Student: The target is an XRE family transcriptional regulator from Lachnospiraceae. The site spans its N-terminal loop, the following helix, and a later helix and loop.

Target sequence: MVGKMPEFKDMLKYFRIKEGLSQSELAEKLGMSASRISMYEVGKREPDFESEEKIADFFNTDLNTLRGRDVETNSNKISDPDIRRIQRAREKMSEQEKSKMMKILEASFDDYFGDDFIDEDND

Starting nanobody: QVQLVESGGGLVQAGDSLRLSCAASGRTEFTATMAWFRQAPGKEREFVAAINLLEGNTYYADSVRGRFTISKDNAKNTVNLRMNSLKSEDTAIYYCAAGFILDPDDFEDEEEYSYWGQGTQVTVSS

Predicted complex (target, then binder):
Amino acid sequence: MVGKMPEFKDMLKYFRIKEGLSQSELAEKLGMSASRISMYEVGKREPDFESEEKIADFFNTDLNTLRGRDVETNSNKISDPDIRRIQRAREKMSEQEKSKMMKILEASFDDYFGDDFIDEDND
Amino acid sequence: QVQLVESGGGLVQAGDSLRLSCAASGRTEFTATMAWFRQAPGKEREFVAAINLLEGNTYYADSVRGRFTISKDNAKNTVNLRMNSLKSEDTAIYYCAAGFILDPDDFEDEEEYSYWGQGTQVTVSS
């Protein structure tokens, strides 16, 4: 069974209704026009980053949630058993432990990790 | 993940009433809609009823309208299906489903629901 993936428009409507707000009331609280909120919810307008952050702060949520990325469906599950084990282990780690794990991976599999965060010379 | 557990199924006589319950647990904050579907032997699974958990609006298949009532218990995170005036054609496995669904046009579409219970058997004898 595969559920529909939520998008920003869906999450905005969800949070607004959950707070008991009309589009006009939400617009007033965010300092935006009611027309802009309406266009966001029908998907005819995309928020810029600053607007997204303002909305996320108002609903006391983060950008991943607002973008629908933390609303799990079975179709979004990582199917590789080894990757799922790694993911679950990381969820239990401190930021320091996560950083150590990445250093080990980057040192061991350098050809596959090209980014701005590389610390190959530590320990 | 959301886990759904149905209860309340059984064997009853035609004309009797029965109440099914579906308990939701886990990360339920994004289960915006819950529904009941049913599957009779040799038939495709069909929509029975849905409830929007945010606003409380209810929706019913024509075959059950007026006989079945879907309701929610916010305190227990459960959804109930009161089934009155049961008929032999109501015999089926009843499944609870949940999903992030905001558009009522999608409530009848089983593919929109991400989480499903194991089902509970309802048998209505003549």

How do they meet?

Tutor: The binder's Phe30, Leu54, Phe100 and Leu102 cover a largely hydrophobic target patch including Met11, Tyr14, Ile17 and Val71. Numbering runs sequentially along each chain, without an antibody scheme. All structures and outcomes here are computed, not measured.

Student: What happens with leucine in place of Phe30 in CDR1, valine in place of Leu54 in CDR2, and tryptophan in place of Asp106 in CDR3?

Tutor: The variant underperforms the starting design in silico and has no reliable pose. Phe30 and Leu54 both originally touch the target's Tyr14, so shrinking them may loosen the fit, but the three changes cannot be separated.

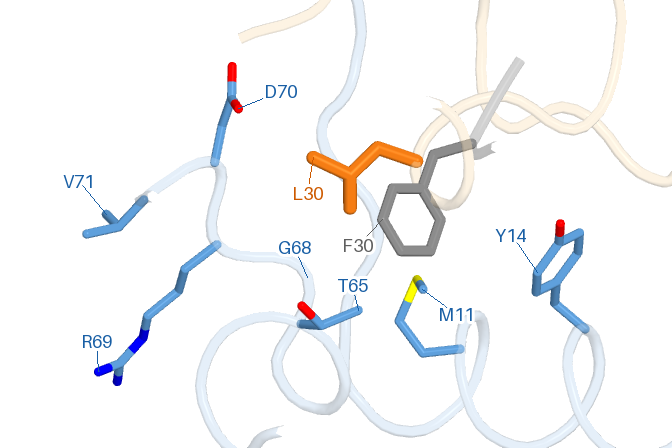
Leucine in place of Phe30, with the old side chain gray, the new one orange, and target residues including Met11, Tyr14 and Val71 blue. These views use one predicted model apiece and draw its polar contacts as dashes; some don't hold up in repeat predictions, and the text doesn't count them.

Student: And arginine in place of Glu112, in CDR3?

Tutor: This is expected to be a stronger binder and becomes the current lead. Both side chains rest against the target's Lys4. Arginine brings two positive charges together, normally a penalty, so the contacts do not explain the gain.

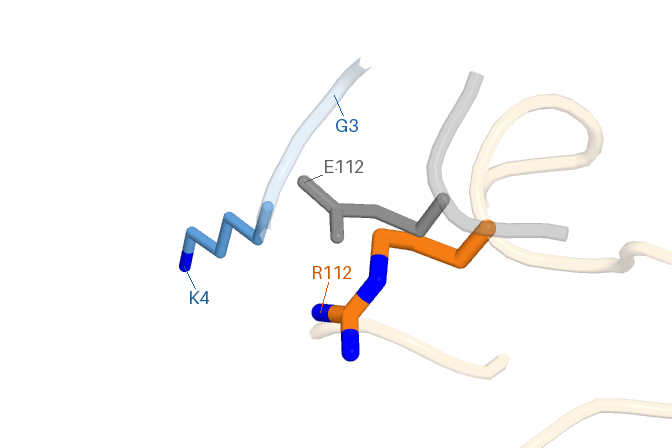
Arginine in place of Glu112, beside the target's Gly3 and Lys4.

Student: What about tyrosine in place of Arg27 and glutamine in place of Glu29 in CDR1, with asparagine in place of Ser114 in CDR3?

Tutor: It underperforms the current lead by a wide margin in silico. In the lead, Arg27 grazes the target loop around Thr73, Glu29 makes a backbone hydrogen bond to the target's Tyr14, and Ser114 bonds to its Glu72. The variant cannot be placed confidently, leaving the cause unclear.

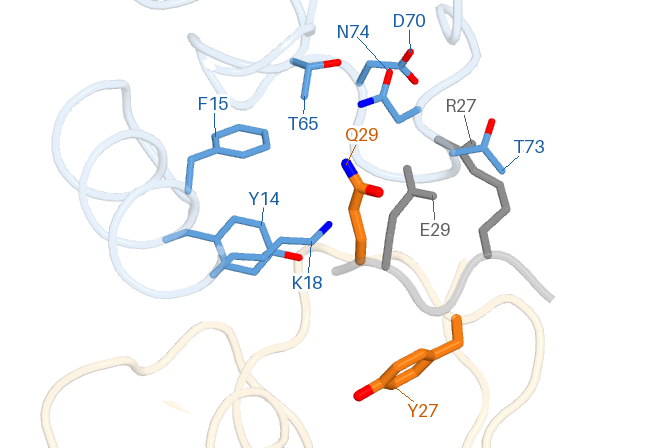
Glutamine in place of Glu29 and tyrosine in place of Arg27, near the target's Tyr14, Lys18 and Thr73.

Student: Suppose we put tyrosine in place of Arg112?

Tutor: Predicted binding is about the same, so arginine stays. Tyrosine still lies against the target's Lys4, without the charge repulsion. This suggests that position 112 does not need a positive charge.

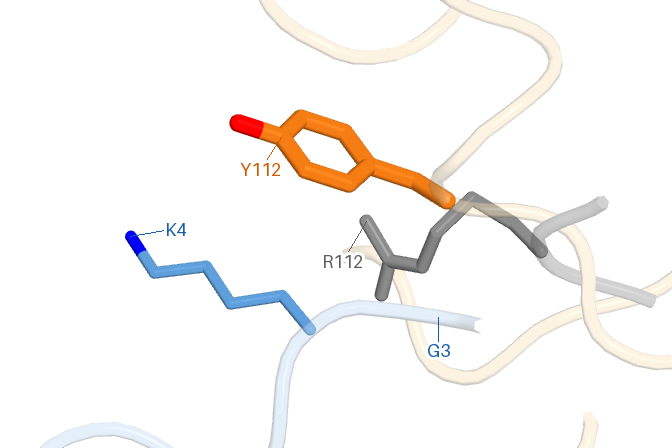
Tyrosine in place of Arg112, beside the target's Gly3 and Lys4.

Student: What does glycine in place of Asp105 do in CDR3?

Tutor: It roughly matches the current lead in silico and is not kept. Neither residue touches the target consistently. Elsewhere, Arg27 gains a hydrogen bond to the backbone of the target's Val71 while Ser114 loses its bond to Glu72, perhaps an even trade.

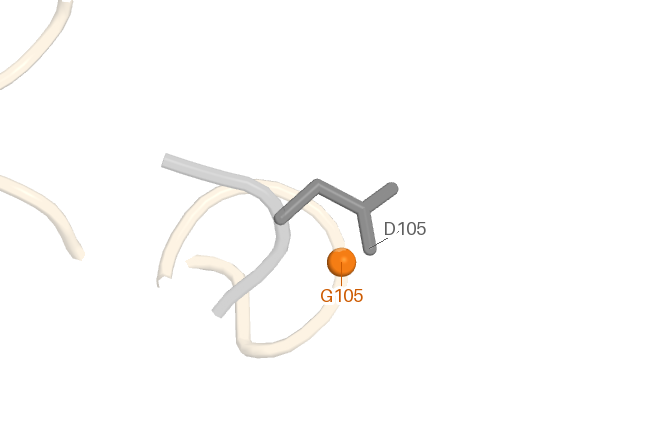
Glycine in place of Asp105, with no target residue close enough to show.

Student: And glutamine in place of Glu29 alone?

Tutor: That is expected to be a weaker binder. The backbone hydrogen bond to the target's Tyr14 gives way to contact with its Thr65, and the pose shifts. Arg27 gains a salt bridge to the target's Asp70, but Phe30 leaves Tyr14 and Val71. Glutamate may help position CDR1 over that hydrophobic patch.

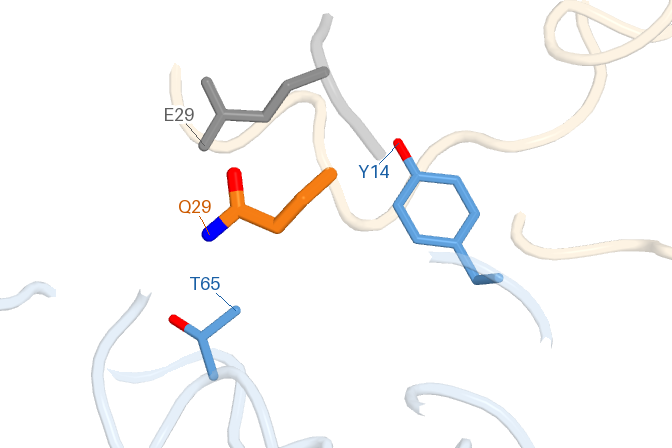
Glutamine in place of Glu29, near the target's Tyr14 and Thr65.

Student: How about arginine in place of Glu111, in CDR3?

Tutor: The prediction hardly moves, and the current lead stands. Glutamate only brushes the target's Met1, and arginine its Gly3, probably too lightly for the charge reversal to matter.

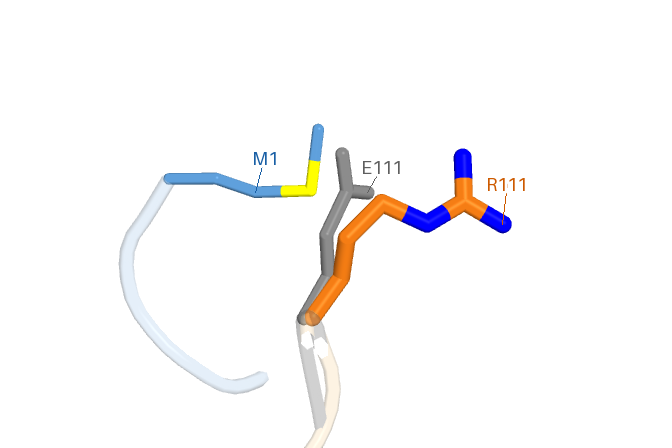
Arginine in place of Glu111 near the target's Met1, with the old binder laid onto the new pose.

Student: What comes of glycine in place of Leu54, with tyrosine in place of Asp106 and phenylalanine in place of Tyr115 in CDR3?

Tutor: A much weaker binder is expected, with no dependable pose. In the current lead, Leu54 covers the target's Tyr14 and Ile17, Asp106 forms a salt bridge with its Lys4, and Tyr115 skims its Glu72. Removing both a hydrophobic side chain and a charge pair could explain the drop.

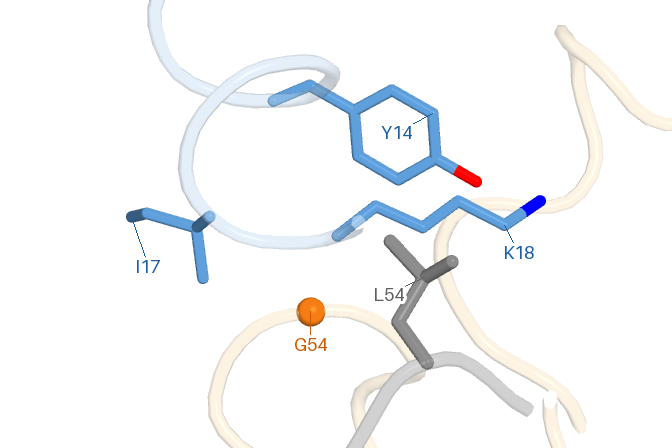
Glycine in place of Leu54, near the target's Tyr14, Ile17 and Lys18.

Student: And lysine in place of Arg27, proline in place of Leu54, and glycine in place of Asp106?

Tutor: This variant underperforms in silico. Lysine hydrogen-bonds to the target's Thr65 and proline still touches its Tyr14 and Ile17, but the salt bridge to its Lys4 disappears. The binder also shifts, taking Phe30 off the target's Tyr14 and Val71, which may outweigh the new contacts.

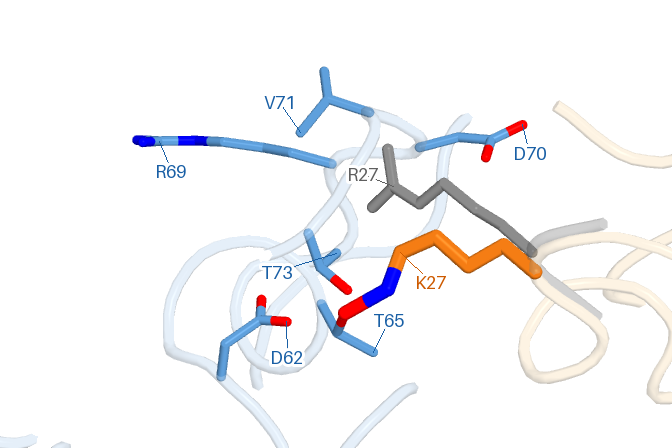
Lysine in place of Arg27 near the target's Thr65 and Asp70, with the old binder laid onto the new pose.

Student: What about tyrosine in place of Arg27, isoleucine in place of Thr31 in CDR1, and asparagine in place of Ser114?

Tutor: It far outperforms the current lead in silico and replaces it. Where arginine makes only glancing contact, Tyr27 lies along the target's Val71 through Asn74 and reaches Lys77, its ring offering a broad packing surface. Asn114 trades serine's bond with the target's Glu72 for one to the Lys4 backbone, and the binder's Tyr115 now bonds to Glu72. Phe100 gains the target's Met5 while leaving Asp10, Met11 and Tyr14.

Position 31 makes no lasting contact before or after, yet no single change can take the credit. The same Tyr27 and Asn114 fare poorly alongside Gln29 and Thr31, so context matters.

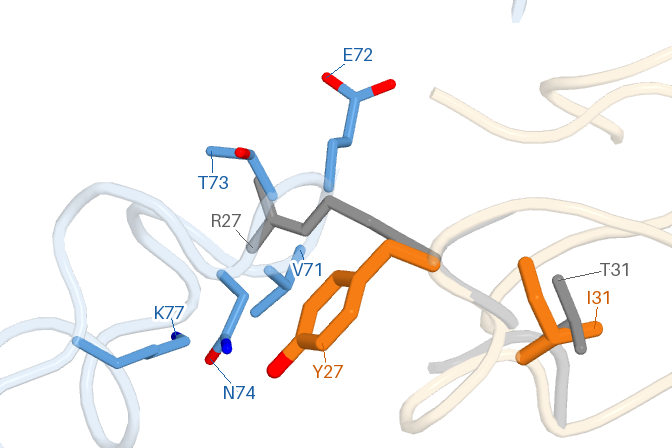
Tyrosine in place of Arg27 and isoleucine in place of Thr31, with the target's Val71 through Asn74 and Lys77, and the old binder laid onto the new pose.

Student: How does it fare with asparagine in place of Glu55 in CDR2, isoleucine in place of Phe100 in CDR3, and lysine in place of Tyr115?

Tutor: In silico it underperforms heavily. Asparagine loses glutamate's contact with the target's Ile17. Isoleucine keeps the target's Pro6 but exchanges Met5 and Val71 for Met11 and Tyr14. Lysine makes a salt bridge to the target's Glu72, yet the binder's Gln1 loses its backbone bond there and Tyr27 leaves Val71. A looser hold on that loop may contribute.

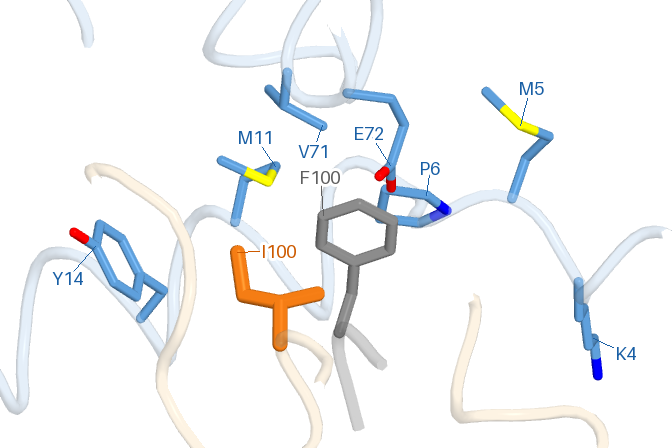
Isoleucine in place of Phe100, among the target's Met5, Pro6, Met11, Tyr14 and Val71.

Student: And glycine in place of Asp106 by itself?

Tutor: This outperforms the current lead in silico and is carried forward. By now Asp106 has no stable target contact, so there is no salt bridge to lose. Glycine makes none either, but the binder's Ile101 gains contacts with the target's Lys4, Pro6 and Asp10. Added flexibility may let CDR3 settle closer.

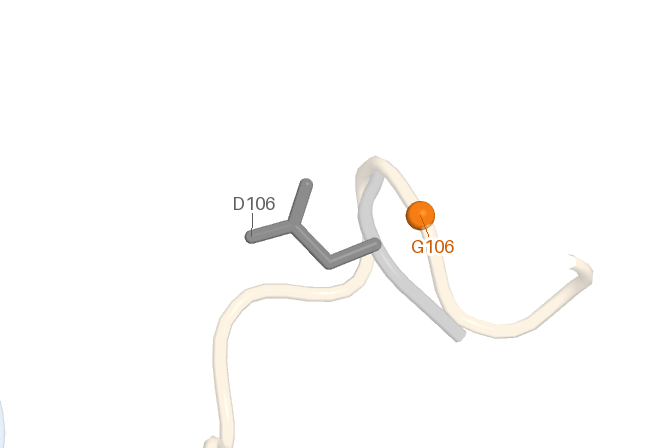
Glycine in place of Asp106, with no target residue close enough to show.

Student: What about leucine in place of Phe30 alone?

Tutor: Weaker binding is expected. Leucine retains the target's Met11, Tyr14, Phe15 and Val71 but misses Thr65, and the binder's Arg112 loses a backbone bond to Lys4. The larger aromatic ring probably fills this hydrophobic site better.

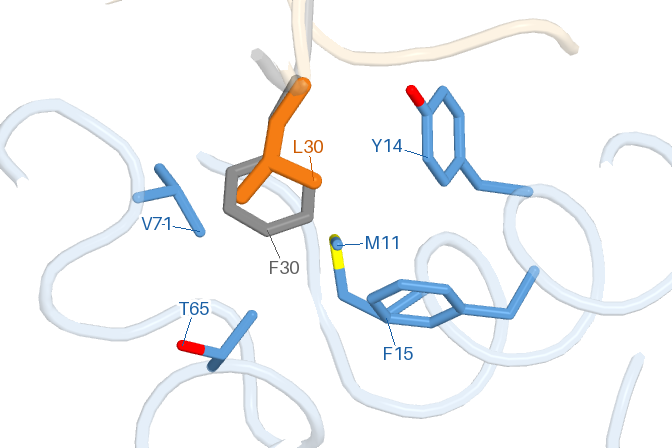
Leucine in place of Phe30, among the target's Met11, Tyr14, Phe15, Thr65 and Val71.

Student: And glutamate in place of Phe100?

Tutor: The variant is expected to be a far weaker binder, and no convincing pose emerges. Phenylalanine sits against the target's Met5, Pro6, Val71 and Glu72. Burying a negative charge among nonpolar side chains, next to another acid, is probably costly.

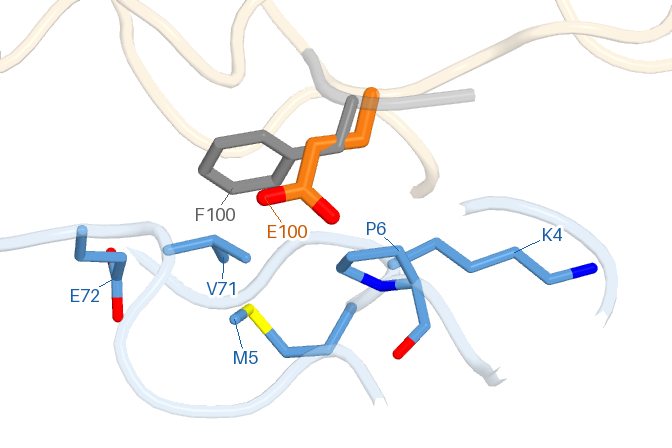
Glutamate in place of Phe100 near the target's Met5, Pro6, Val71 and Glu72, with the variant laid onto the earlier pose.

Student: What does tryptophan in place of Arg112 do?

Tutor: It comes out about level in silico, so arginine remains. A backbone-to-backbone hydrogen bond with the target's Lys4 gives way to packing against that residue. Since tyrosine also matches arginine, the earlier gain may come from removing glutamate.

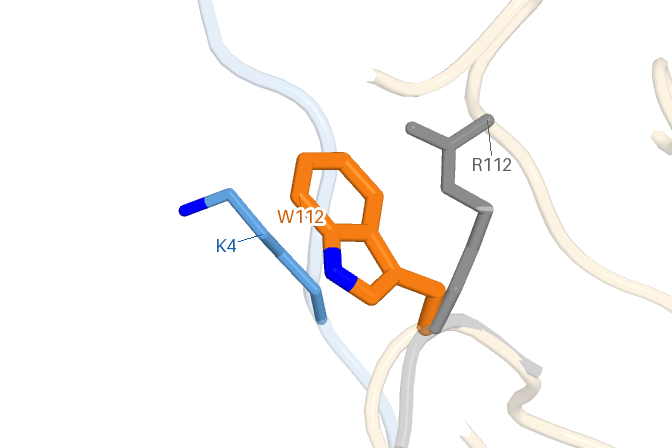
Tryptophan in place of Arg112, beside the target's Lys4.

Student: And phenylalanine in place of Tyr115 alone?

Tutor: Expected binding is essentially unchanged, and tyrosine stays. Without the hydroxyl, the hydrogen bond to the target's Glu72 disappears and the ring scarcely reaches it, so that bond appears dispensable.

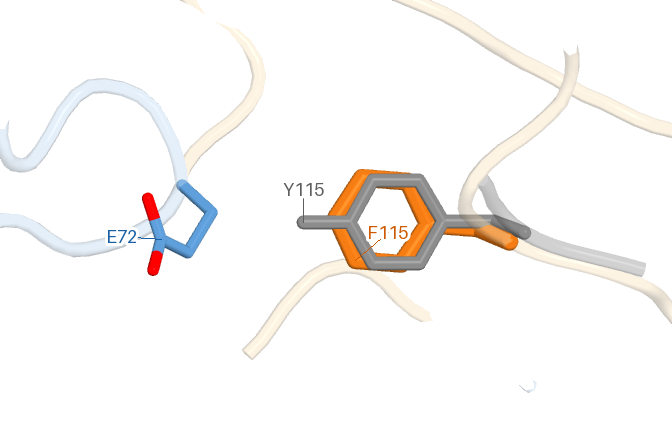
Phenylalanine in place of Tyr115, beside the target's Glu72.

Student: Which design is best overall?

Tutor: The current lead, which far outperforms the start in silico and has a confidently predicted interface. It carries Tyr27, Ile31, Gly106, Arg112 and Asn114.

Final sequence: QVQLVESGGGLVQAGDSLRLSCAASGYTEFIATMAWFRQAPGKEREFVAAINLLEGNTYYADSVRGRFTISKDNAKNTVNLRMNSLKSEDTAIYYCAAGFILDPDGFEDEERYNYWGQGTQVTVSS

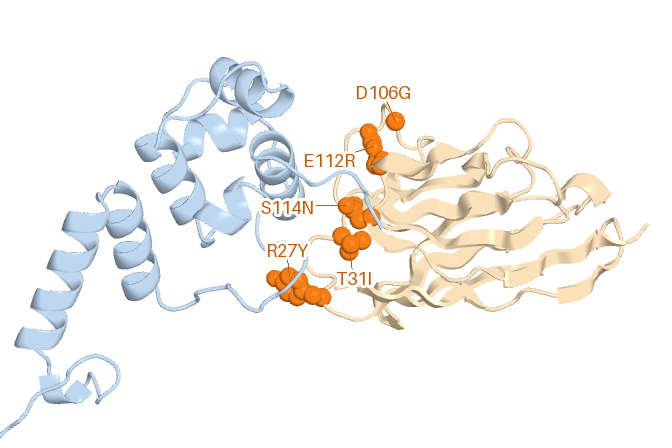
The final complex, with the target pale blue, the binder pale orange, and side chains that differ from the start as orange spheres.

Student: So what does this target want from a binder?

Tutor: The predictions favor aromatic anchors: Phe30 against the target's Met11, Tyr14 and Phe15, and Phe100 against its Met5, Pro6 and Val71. The binder's hydrophobic Leu54, Ile101 and Leu102 extend that surface. Glutamate is preferred over glutamine at 29, where it ends up paired with the target's Lys18. Tyr27 and Asn114 engage the target's two loops and are favored as a set with Ile31, while glycine suits 106 in that setting.

Binder positions 105, 111 and 115 tolerate the single changes tried, and 112 accepts arginine or an aromatic residue. The predictions argue against shrinking Phe30, putting an acid at 100, and gaining polar contacts at the expense of the hydrophobic packing.